A proline near the start of a helix marks this site on an NYN domain-containing protein from Suessiales. The site runs along that helix and takes in a charged patch on another helix, a short stretch of strand and the C-terminal tail of the sequence shown. The binder is a helical minibinder of 89 residues. Every verdict on binding here comes from a prediction, as does every structure, and nothing is measured.

Target sequence: MAKRCTLLMDSDVHGPPSWPVALEVVRSEGSLVSASIFIAEGTGFTMDTDWGKRLQELGIEPKVVPAKEASIELCAEAMRLVMEEDVNVVCLAVKEDDFATLSQKLRTAGNTAGKQFSILEIGSLGDS

Starting binder: SREEQRRVKDDLLELFRAVRNALRLRGRHDQAAKLQRLIRRVERIEDLAEIVRVVEAAFPRMSPETRRINADELERILRRAREVLAADA

In silico complex, binder last:
């Protein structure tokens, strides 16, 4: 019954002030196995930027990906964690419009692999 | 600078929206609604010094849970706000 959680964030909707809050939400669900943020190539991100320094302080791994491949890379990492690291809660901090699609892809992959896990939505910052 | 003040305001709002969403996820709808009203108030204020005063007055009236989630990052942002205001004075 131990919850082993991962946090997977899309940098397009979640900037630095939201990162510690997302971590707090995940840590109240269970043990945090890993936290990653997917950053598009060409944004000027490096580990020496203010973002890089803050991510290092918070223990969030940046994953630099081609802009059109962020969803594919996010799903691949989620399934790797489920299969290889015994993650059973996948926490997604993504665009609201993307959440339903990503959740469906992950549930389909989990069913194919015979793996049980839950998906938690970390809410969109654009809600009014 | 004016740009720095706007960035501080934007960071405050991003923090509060994230905390509001965390409260909603936990079923704390009354607390989330109160924070949403603070968000709307801050959105309408252009002057960073006034934003700081409003936020500092609102913080003690937050629930203990809402204060805990906010506290460390809010302190970081308010400290930056005061530095920006001092430099712009």
């Amino acid at each position: 019954m131990a919850k082993r959680c991962t946090l997977l964030m899309d940098s397009d909707v979640h900037g630095p002030p939201s990162w510690p809050v997302a971590l707090e939400v995940v840590r109240s669900e269970g043990s945090l196995v890993s936290a990653s943020i997917f950053i598009a190539e060409g944004t000027g991100f490096t580990m020496d930027t203010d973002w890089g320094k803050r991510l290092q302080e918070l223990g969030i791994e940046p994953k630099v990906v081609p802009a059109k491949e962020a969803s594919i890379e996010l799903c691949a990492e989620a399934m790797r964690l489920v299969m290889e690291e015994d993650v059973n809660v996948v926490c997604l901090a993504v665009k609201e419009d993307d959440f339903a699609t990503l959740s469906q892809k992950l549930r389909t992959a989990g069913n194919t692999a015979g793996k049980q896990f839950s998906i938690l939505e970390i809410g969109s910052l654009g809600d009014s | 600078s004016r740009e720095e003040q706007r960035r501080v305001k934007d960071d405050l709002l991003e923090l509060f929206r994230a905390v509001r969403n965390a409260l909603r996820l936990r079923g704390r709808h009354d607390q989330a609604a109160k924070l949403q009203r603070l968000i709307r108030r801050v959105e309408r204020i252009e002057d960073l010094a006034e934003i700081v005063r409003v936020v500092e007055a609102a913080f003690p009236r937050m629930s203990p849970e809402t204060r805990r989630i906010n506290a460390d990052e809010l302190e970081r942002i308010l400290r930056r706000a005061r530095e920006v205001l001092a430099a712009d004075a």

At the start, binder helix 1 lies across target Pro17, Ser18 and Val21 and reaches Leu120 and the tail. From binder helix 4, Arg68, Glu73 and Arg76 form salt bridges with target Glu24, Arg54 and Glu57, respectively. Each variant mutates the baseline, meaning the best binder so far, and is compared with it.

Changing alanine 18 to leucine and asparagine 21 to histidine makes predicted binding far weaker. In the baseline, binder Ala18 sits against target Ser18 and Val21, while binder Asn21 hydrogen-bonds to the target backbone at Gly123 and Ser124. The variant cannot be placed reliably on the target. Crowding by either larger side chain is plausible.

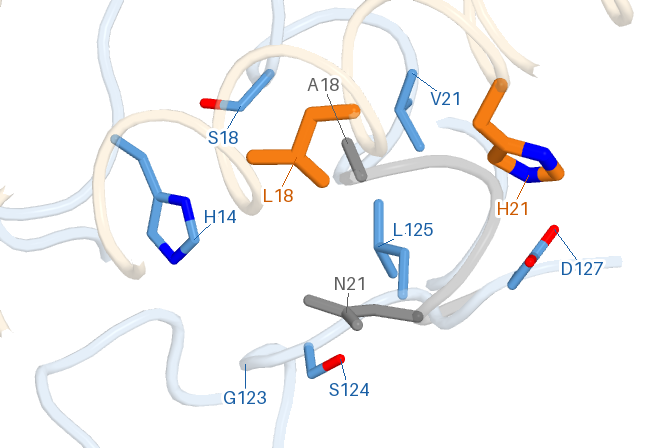
Alanine 18 to leucine and asparagine 21 to histidine, with old side chains in gray, new ones in orange and target residues, including Ser18, Val21 and Gly123, in blue. These views use one predicted model apiece and draw its polar contacts as dashes; only those that persist from model to model count as bonds in the text.

With glutamate 14 to tyrosine, the design is a much poorer predicted binder. Binder Glu14 hydrogen-bonds to the backbone of target Gly15 and nestles against Gly15, Pro17 and Leu125. No dependable binding arrangement emerges with tyrosine, whose ring probably cannot fit the space or reproduce the carboxylate's hydrogen bond.

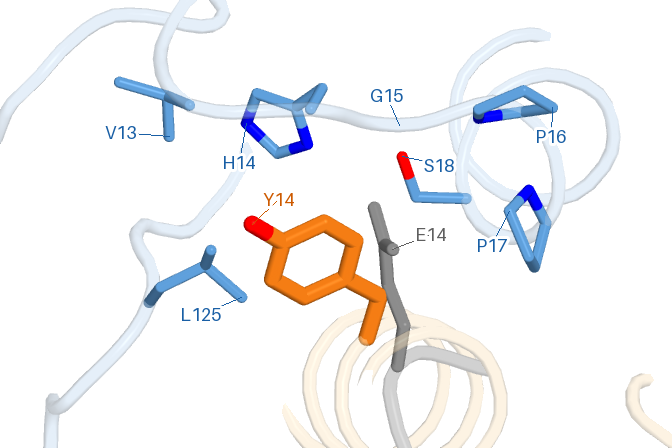
Glutamate 14 to tyrosine, beside target Gly15, Pro17 and Leu125.

Asparagine 21 to threonine, paired with glutamine 36 to serine, is disfavored by the calculation. Binder Thr21 loses the asparagine's backbone hydrogen bonds and only grazes target Ile122 and Asp127, while binder Ser36 gives up a faint contact with target Ser128. Packing on target Leu125 and Leu120 also falls away, suggesting that helix 1 sits less snugly.

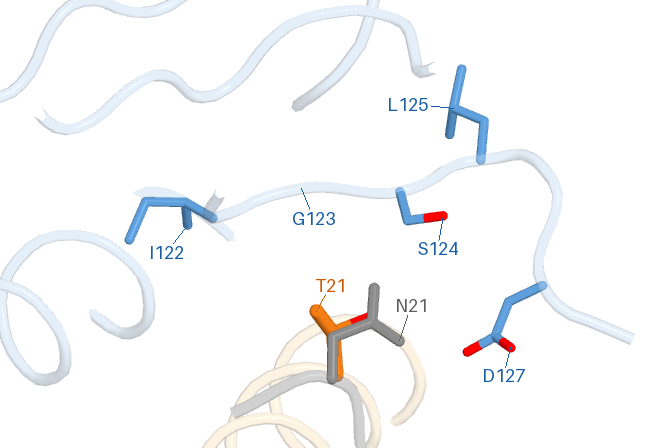
Asparagine 21 to threonine, with target Ile122, Gly123, Ser124 and Asp127.

When glutamate 73 to aspartate accompanies arginine 76 to isoleucine, the modelled interface deteriorates sharply. The original binder residues pair with target Arg54 and Glu57, and the glutamate also rests on target Pro17 and Pro20. The variant's placement is uncertain, but a shorter acid and an uncharged neighbor would be expected to match this charged patch less well.

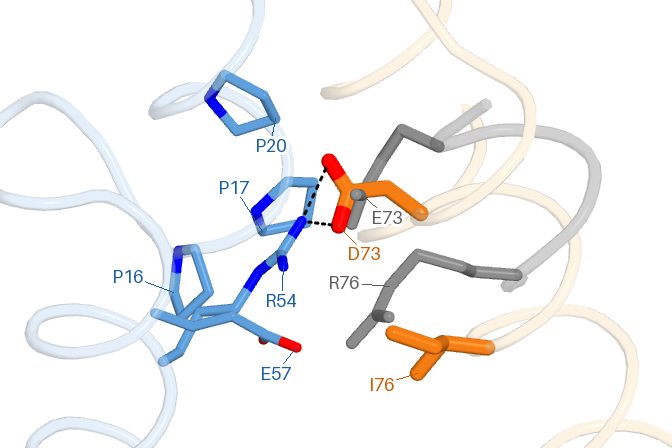
Glutamate 73 to aspartate and arginine 76 to isoleucine, near target Pro17, Pro20, Arg54 and Glu57.

Mutating arginine 7 to glutamate and phenylalanine 59 to glutamate leaves predicted binding about the same. Neither binder position has a lasting contact with the target before or after, which may explain why such drastic changes in chemistry matter so little. The starting design remains the baseline.

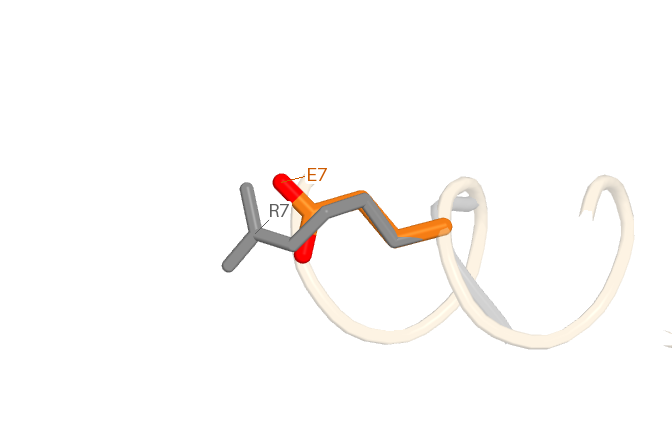
Arginine 7 to glutamate, with no target residue near enough to draw.

Arginine 24 to leucine is strongly disfavored by the calculation. Neither side chain holds a steady contact with the target, although binder Glu14 loses its packing on target Leu125 in the variant. The contacts at the mutated position do not explain so large an effect.

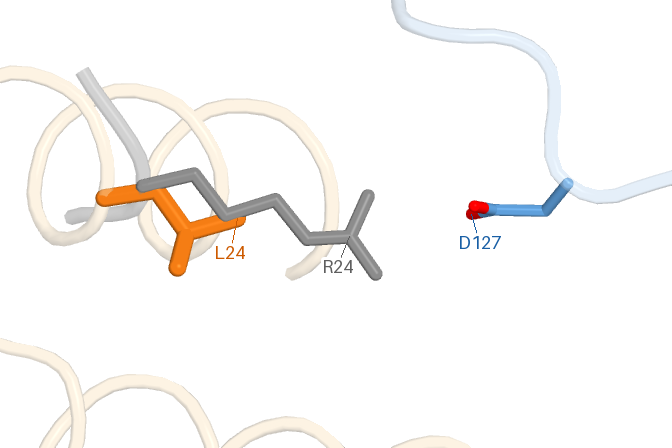
Arginine 24 to leucine, with target Asp127.

Combining arginine 17 to lysine with glutamate 43 to arginine makes predicted binding stronger. Binder Lys17 keeps the arginine's contact with target Leu125 and extends to Gly126 and Asp127. Both new side chains form salt bridges with target Asp127, whereas binder Glu43 had no regular partner. Binder Arg20, Arg24 and Gln36 also gain hydrogen bonds to the target backbone at Gly126, Ser128 and Asp127, respectively. A more positive surface probably helps settle the acidic tail, though this variant cannot separate the mutations. Both enter the baseline.

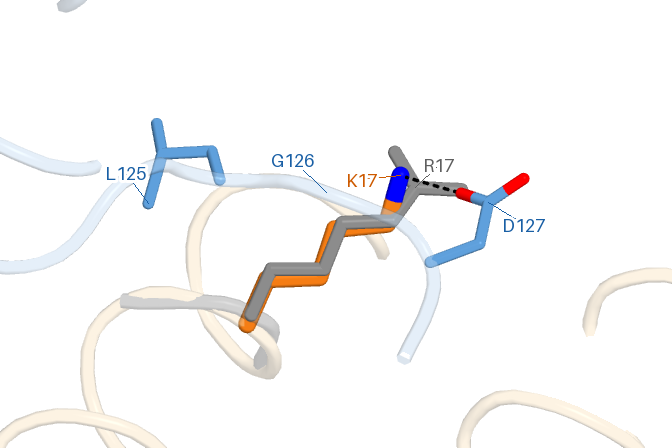
Arginine 17 to lysine, alongside target Leu125, Gly126 and Asp127.

The variant carrying glutamate 14 to threonine and arginine 20 to serine is a poorer predicted binder. Of the glutamate's contacts, binder Thr14 keeps only target Pro17, and binder Ser20 lacks the arginine's hydrogen bond to target Gly126. Bonds to the target backbone at Gly123, Asp127 and Ser128 disappear too, while binder Ile77 gains contact with target Pro17. Both replacements may simply be too short.

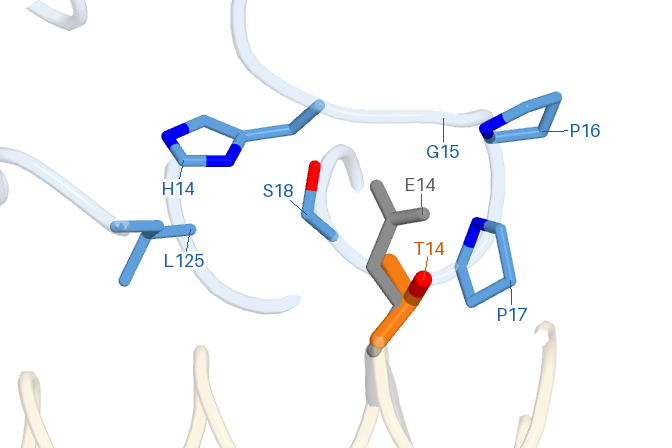
Glutamate 14 to threonine, near target Gly15, Pro17 and Leu125.

Leucine 15 to methionine together with arginine 76 to leucine gives much weaker predicted binding. In the baseline, binder Leu15 only brushes target Pro17 and Val21, while binder Arg76 pairs with target Glu57. Leucine cannot form that salt bridge, which is a possible cause, but the complex is too uncertain to show what either mutation does.

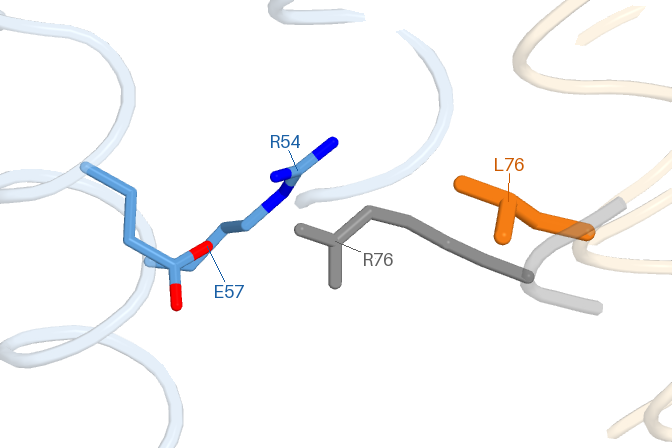
Arginine 76 to leucine, with target Arg54 and Glu57.

On changing asparagine 21 to aspartate, the modelled interface improves. Binder Asp21 still rests on target Gly123, but its backbone hydrogen bonds move from target Gly123 and Ser124 to Ser124 and Leu125. Aspartate is nearly the same size as asparagine and accepts hydrogen bonds through both oxygens, which likely suits consecutive backbone NH groups in a loop. The mutation joins the baseline.

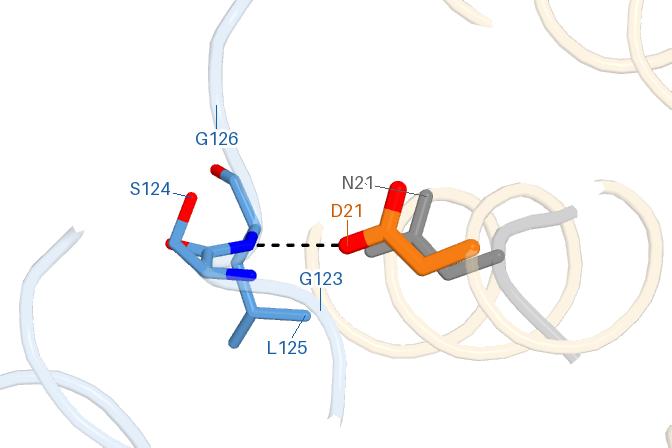
Asparagine 21 to aspartate, beside target Gly123, Ser124 and Leu125.

Introducing glutamate 73 to tryptophan and isoleucine 77 to phenylalanine produces a far poorer predicted binder. Binder Glu73 normally lies on target Pro17 and Pro20 and pairs with Arg54, while binder Ile77 just reaches target Pro17. Aromatic rings often stack well on proline, yet this variant finds no convincing fit. Added bulk, the missing charge or both could be responsible.

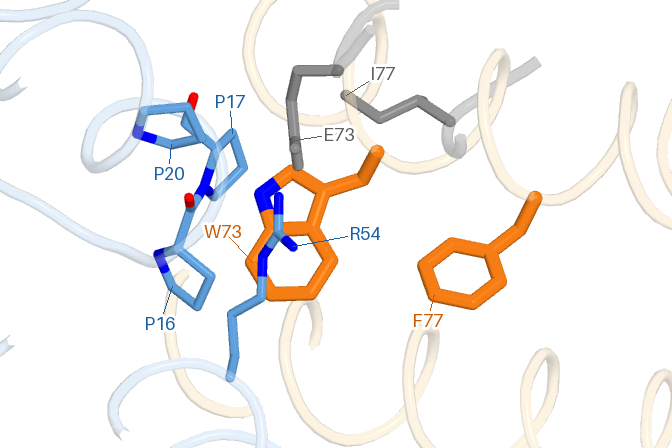
Glutamate 73 to tryptophan and isoleucine 77 to phenylalanine, near target Pro17, Pro20 and Arg54.

With alanine 22 to glutamine, the modelled interface deteriorates markedly. Binder Ala22 lightly touches target Val21 and Val25, and the glutamine makes fuller contact with Val25. Binder Arg24 and Leu25 pick up target Leu125 and Glu121, respectively. However, binder Glu14 and Lys17 come off target Leu125, and binder Asp21 comes off target Gly123. The longer side chain seems to shift helix 1 relative to the tail.

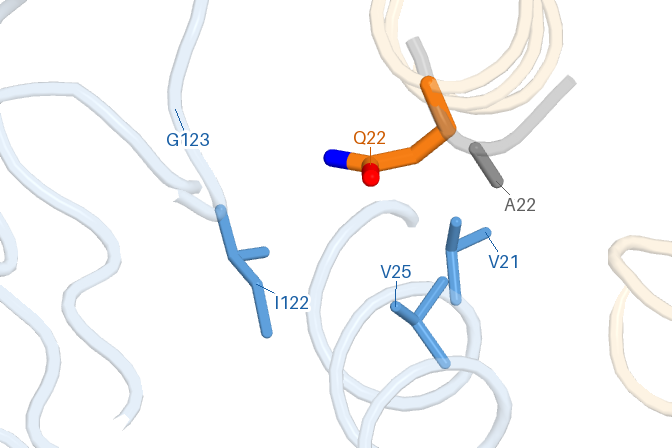
Alanine 22 to glutamine, with target Val21, Val25 and Gly123.

Glutamate 14 to serine plus arginine 26 to lysine is heavily disfavored by the calculation. Binder Ser14 retains only target Pro17, losing the hydrogen bond to Gly15. Binder Lys26 trades the arginine's salt bridge with target Glu24 for a glancing contact with Ser28. The hold on the tail loosens as well: binder Lys17 loses its packing on target Leu125 and its salt bridge, and binder Arg20 loses its backbone bond.

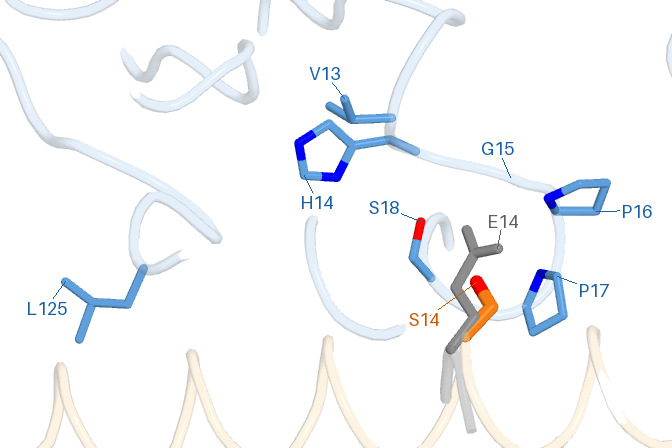
Glutamate 14 to serine, beside target Gly15, Pro17, Ser18 and Leu125.

After arginine 26 to tyrosine and isoleucine 69 to leucine, predicted binding is essentially unchanged. Binder Tyr26 hydrogen-bonds to target Ser28 in place of the salt bridge to Glu24. Packing at binder position 69 moves from target Val21 to Glu24, and binder Glu73 leaves target Pro20. These exchanges may roughly cancel, and neither mutation is kept.

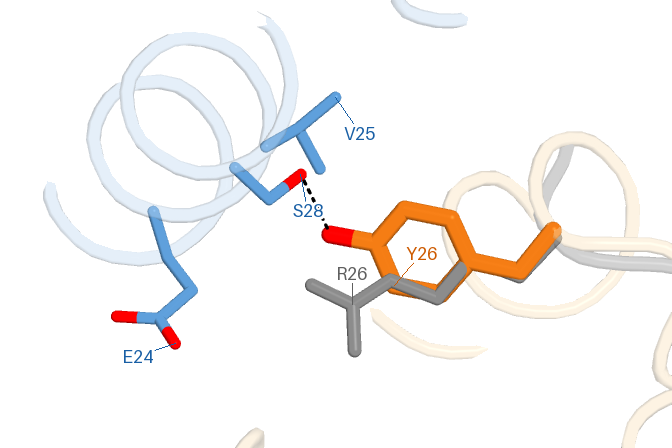
Arginine 26 to tyrosine, with target Glu24, Val25 and Ser28.

Arginine 20 to lysine makes the design a much poorer predicted binder. The arginine's hydrogen bond to the backbone of target Gly126 gives way to a marginal contact with Asp127. Binder Glu14 and Lys17 both lose target Leu125, and the latter also loses its salt bridge. Since the charge is preserved, arginine's reach and broad hydrogen-bonding group appear to be what matter.

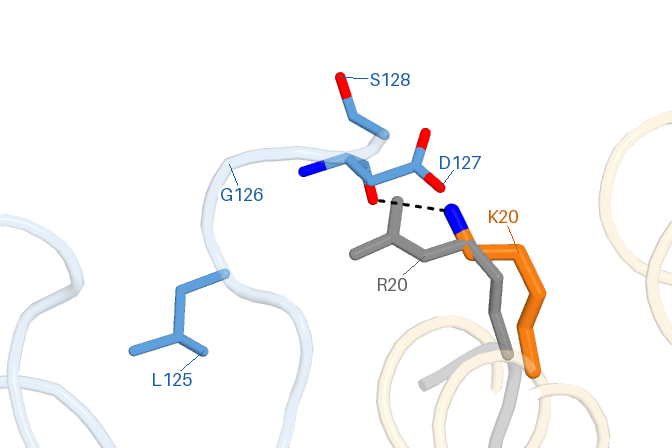
Arginine 20 to lysine, near target Gly126 and Asp127.

For arginine 24 to phenylalanine with arginine 76 to lysine, predicted binding is far weaker. Binder Phe24 gives up the backbone hydrogen bond to target Ser128 and lies on Leu125, which now contacts binder Asp21 instead of Glu14 and Lys17. Binder Lys76 loses the salt bridge to target Glu57 but stays near the like charge of Arg54. Either change could account for the loss.

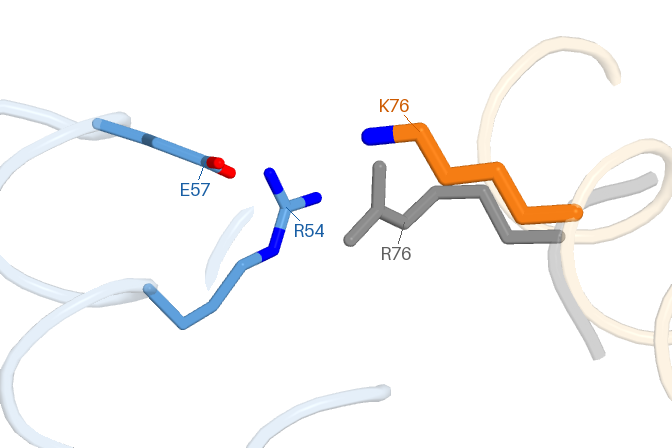
Arginine 76 to lysine, beside target Arg54 and Glu57.

Reverting lysine 17 to arginine is neither favored nor disfavored by the calculation. Binder Arg17 keeps the packing on target Leu125 and the salt bridge with Asp127, dropping only the contact with Gly126. This suggests that the earlier paired gain owes more to binder Arg43, although the background now differs. Lysine stays in the baseline.

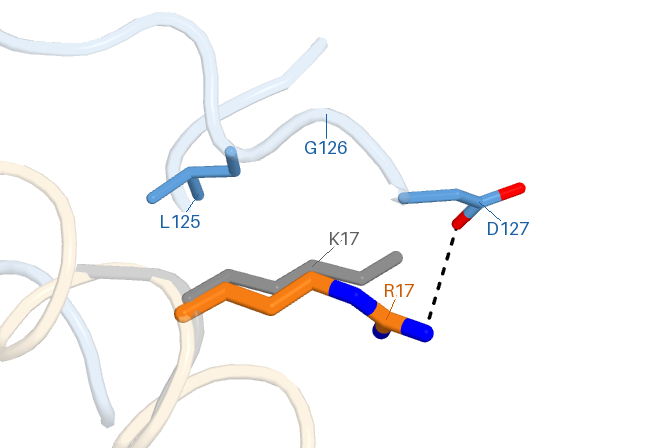
Lysine 17 to arginine, with target Leu125, Gly126 and Asp127.

With alanine 71 to glutamate, the modelled interface holds about level. This position on binder helix 4 makes no persistent target contact with either side chain, so the added charge probably faces solvent. The mutation is not carried forward.

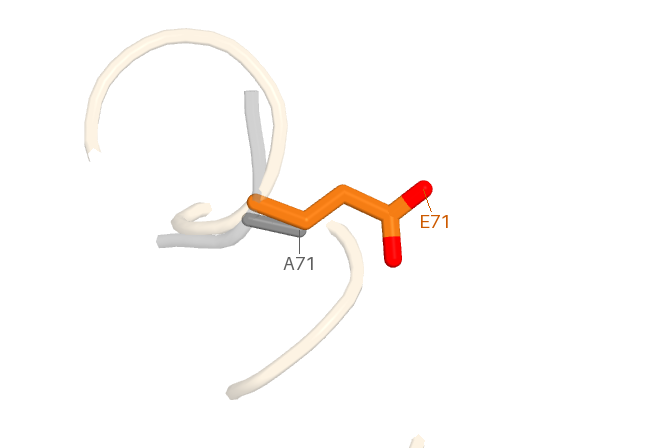
Alanine 71 to glutamate, with no target residue close enough to show.

Mutating lysine 17 to histidine leaves predicted binding much weaker. Binder His17 hydrogen-bonds to the backbone of target Asp127, but lacks the lysine's salt bridge and its packing on target Leu125 and Gly126. Binder Asp21, Arg24 and Gln36 lose their bonds to target Leu125, Ser128 and Asp127, respectively. Shorter and mostly neutral, histidine probably cannot position the tail as lysine or arginine can.

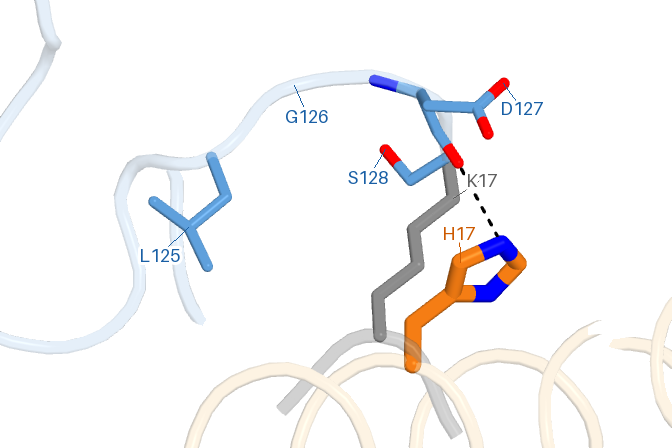
Lysine 17 to histidine, alongside the target tail from Leu125 to Ser128.

The best design overall carries arginine 17 to lysine, asparagine 21 to aspartate and glutamate 43 to arginine. It is a far better predicted binder than the start, and its interface is modelled with confidence.

Final binder: SREEQRRVKDDLLELFKAVRDALRLRGRHDQAAKLQRLIRRVRRIEDLAEIVRVVEAAFPRMSPETRRINADELERILRRAREVLAADA

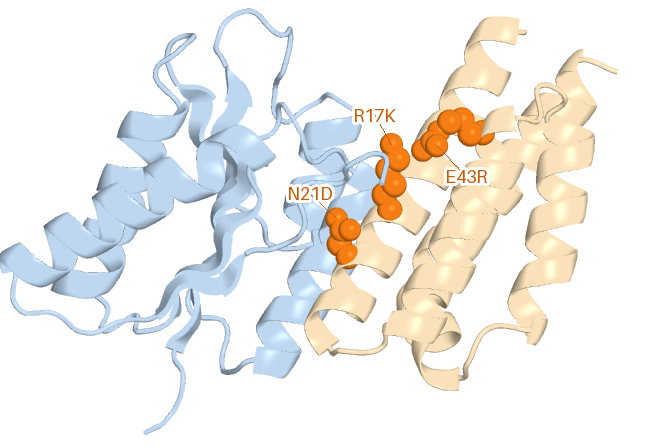
The whole final complex, with the target in pale blue, the binder in pale orange and the side chains that differ from the start as orange spheres.

The predictions favor a binder that holds the target's tail through backbone hydrogen bonds and positive charge around target Asp127. On the binder, that means lysine or arginine at 17, aspartate at 21 and arginine at 20, 24 and 43, supported by Gln36. Binder Glu14 links target Gly15 and Pro17 to the tail at Leu125. Alanines at binder positions 18 and 22 appear to suit the close approach to target Val21, with binder Val19 and Leu25 adding nonpolar packing on target Val21 and Leu120. Binder Glu73 and Arg76 complement target Arg54 and Glu57, although the evidence for them, as for binder Ala18 and Gln36, comes only from paired mutations.

The calculation tolerates the changes tried at binder positions 7, 59 and 71, and the joint exchange at 26 and 69, without rewarding them. It disfavors variants that add bulk at 18 or 22, put a short or aromatic residue at 14, or disturb the charged pair at 73 and 76. It also argues against histidine at 17, a hydrophobic residue at 24 and even the conservative lysine at 20, each of which costs contacts elsewhere along the target's tail.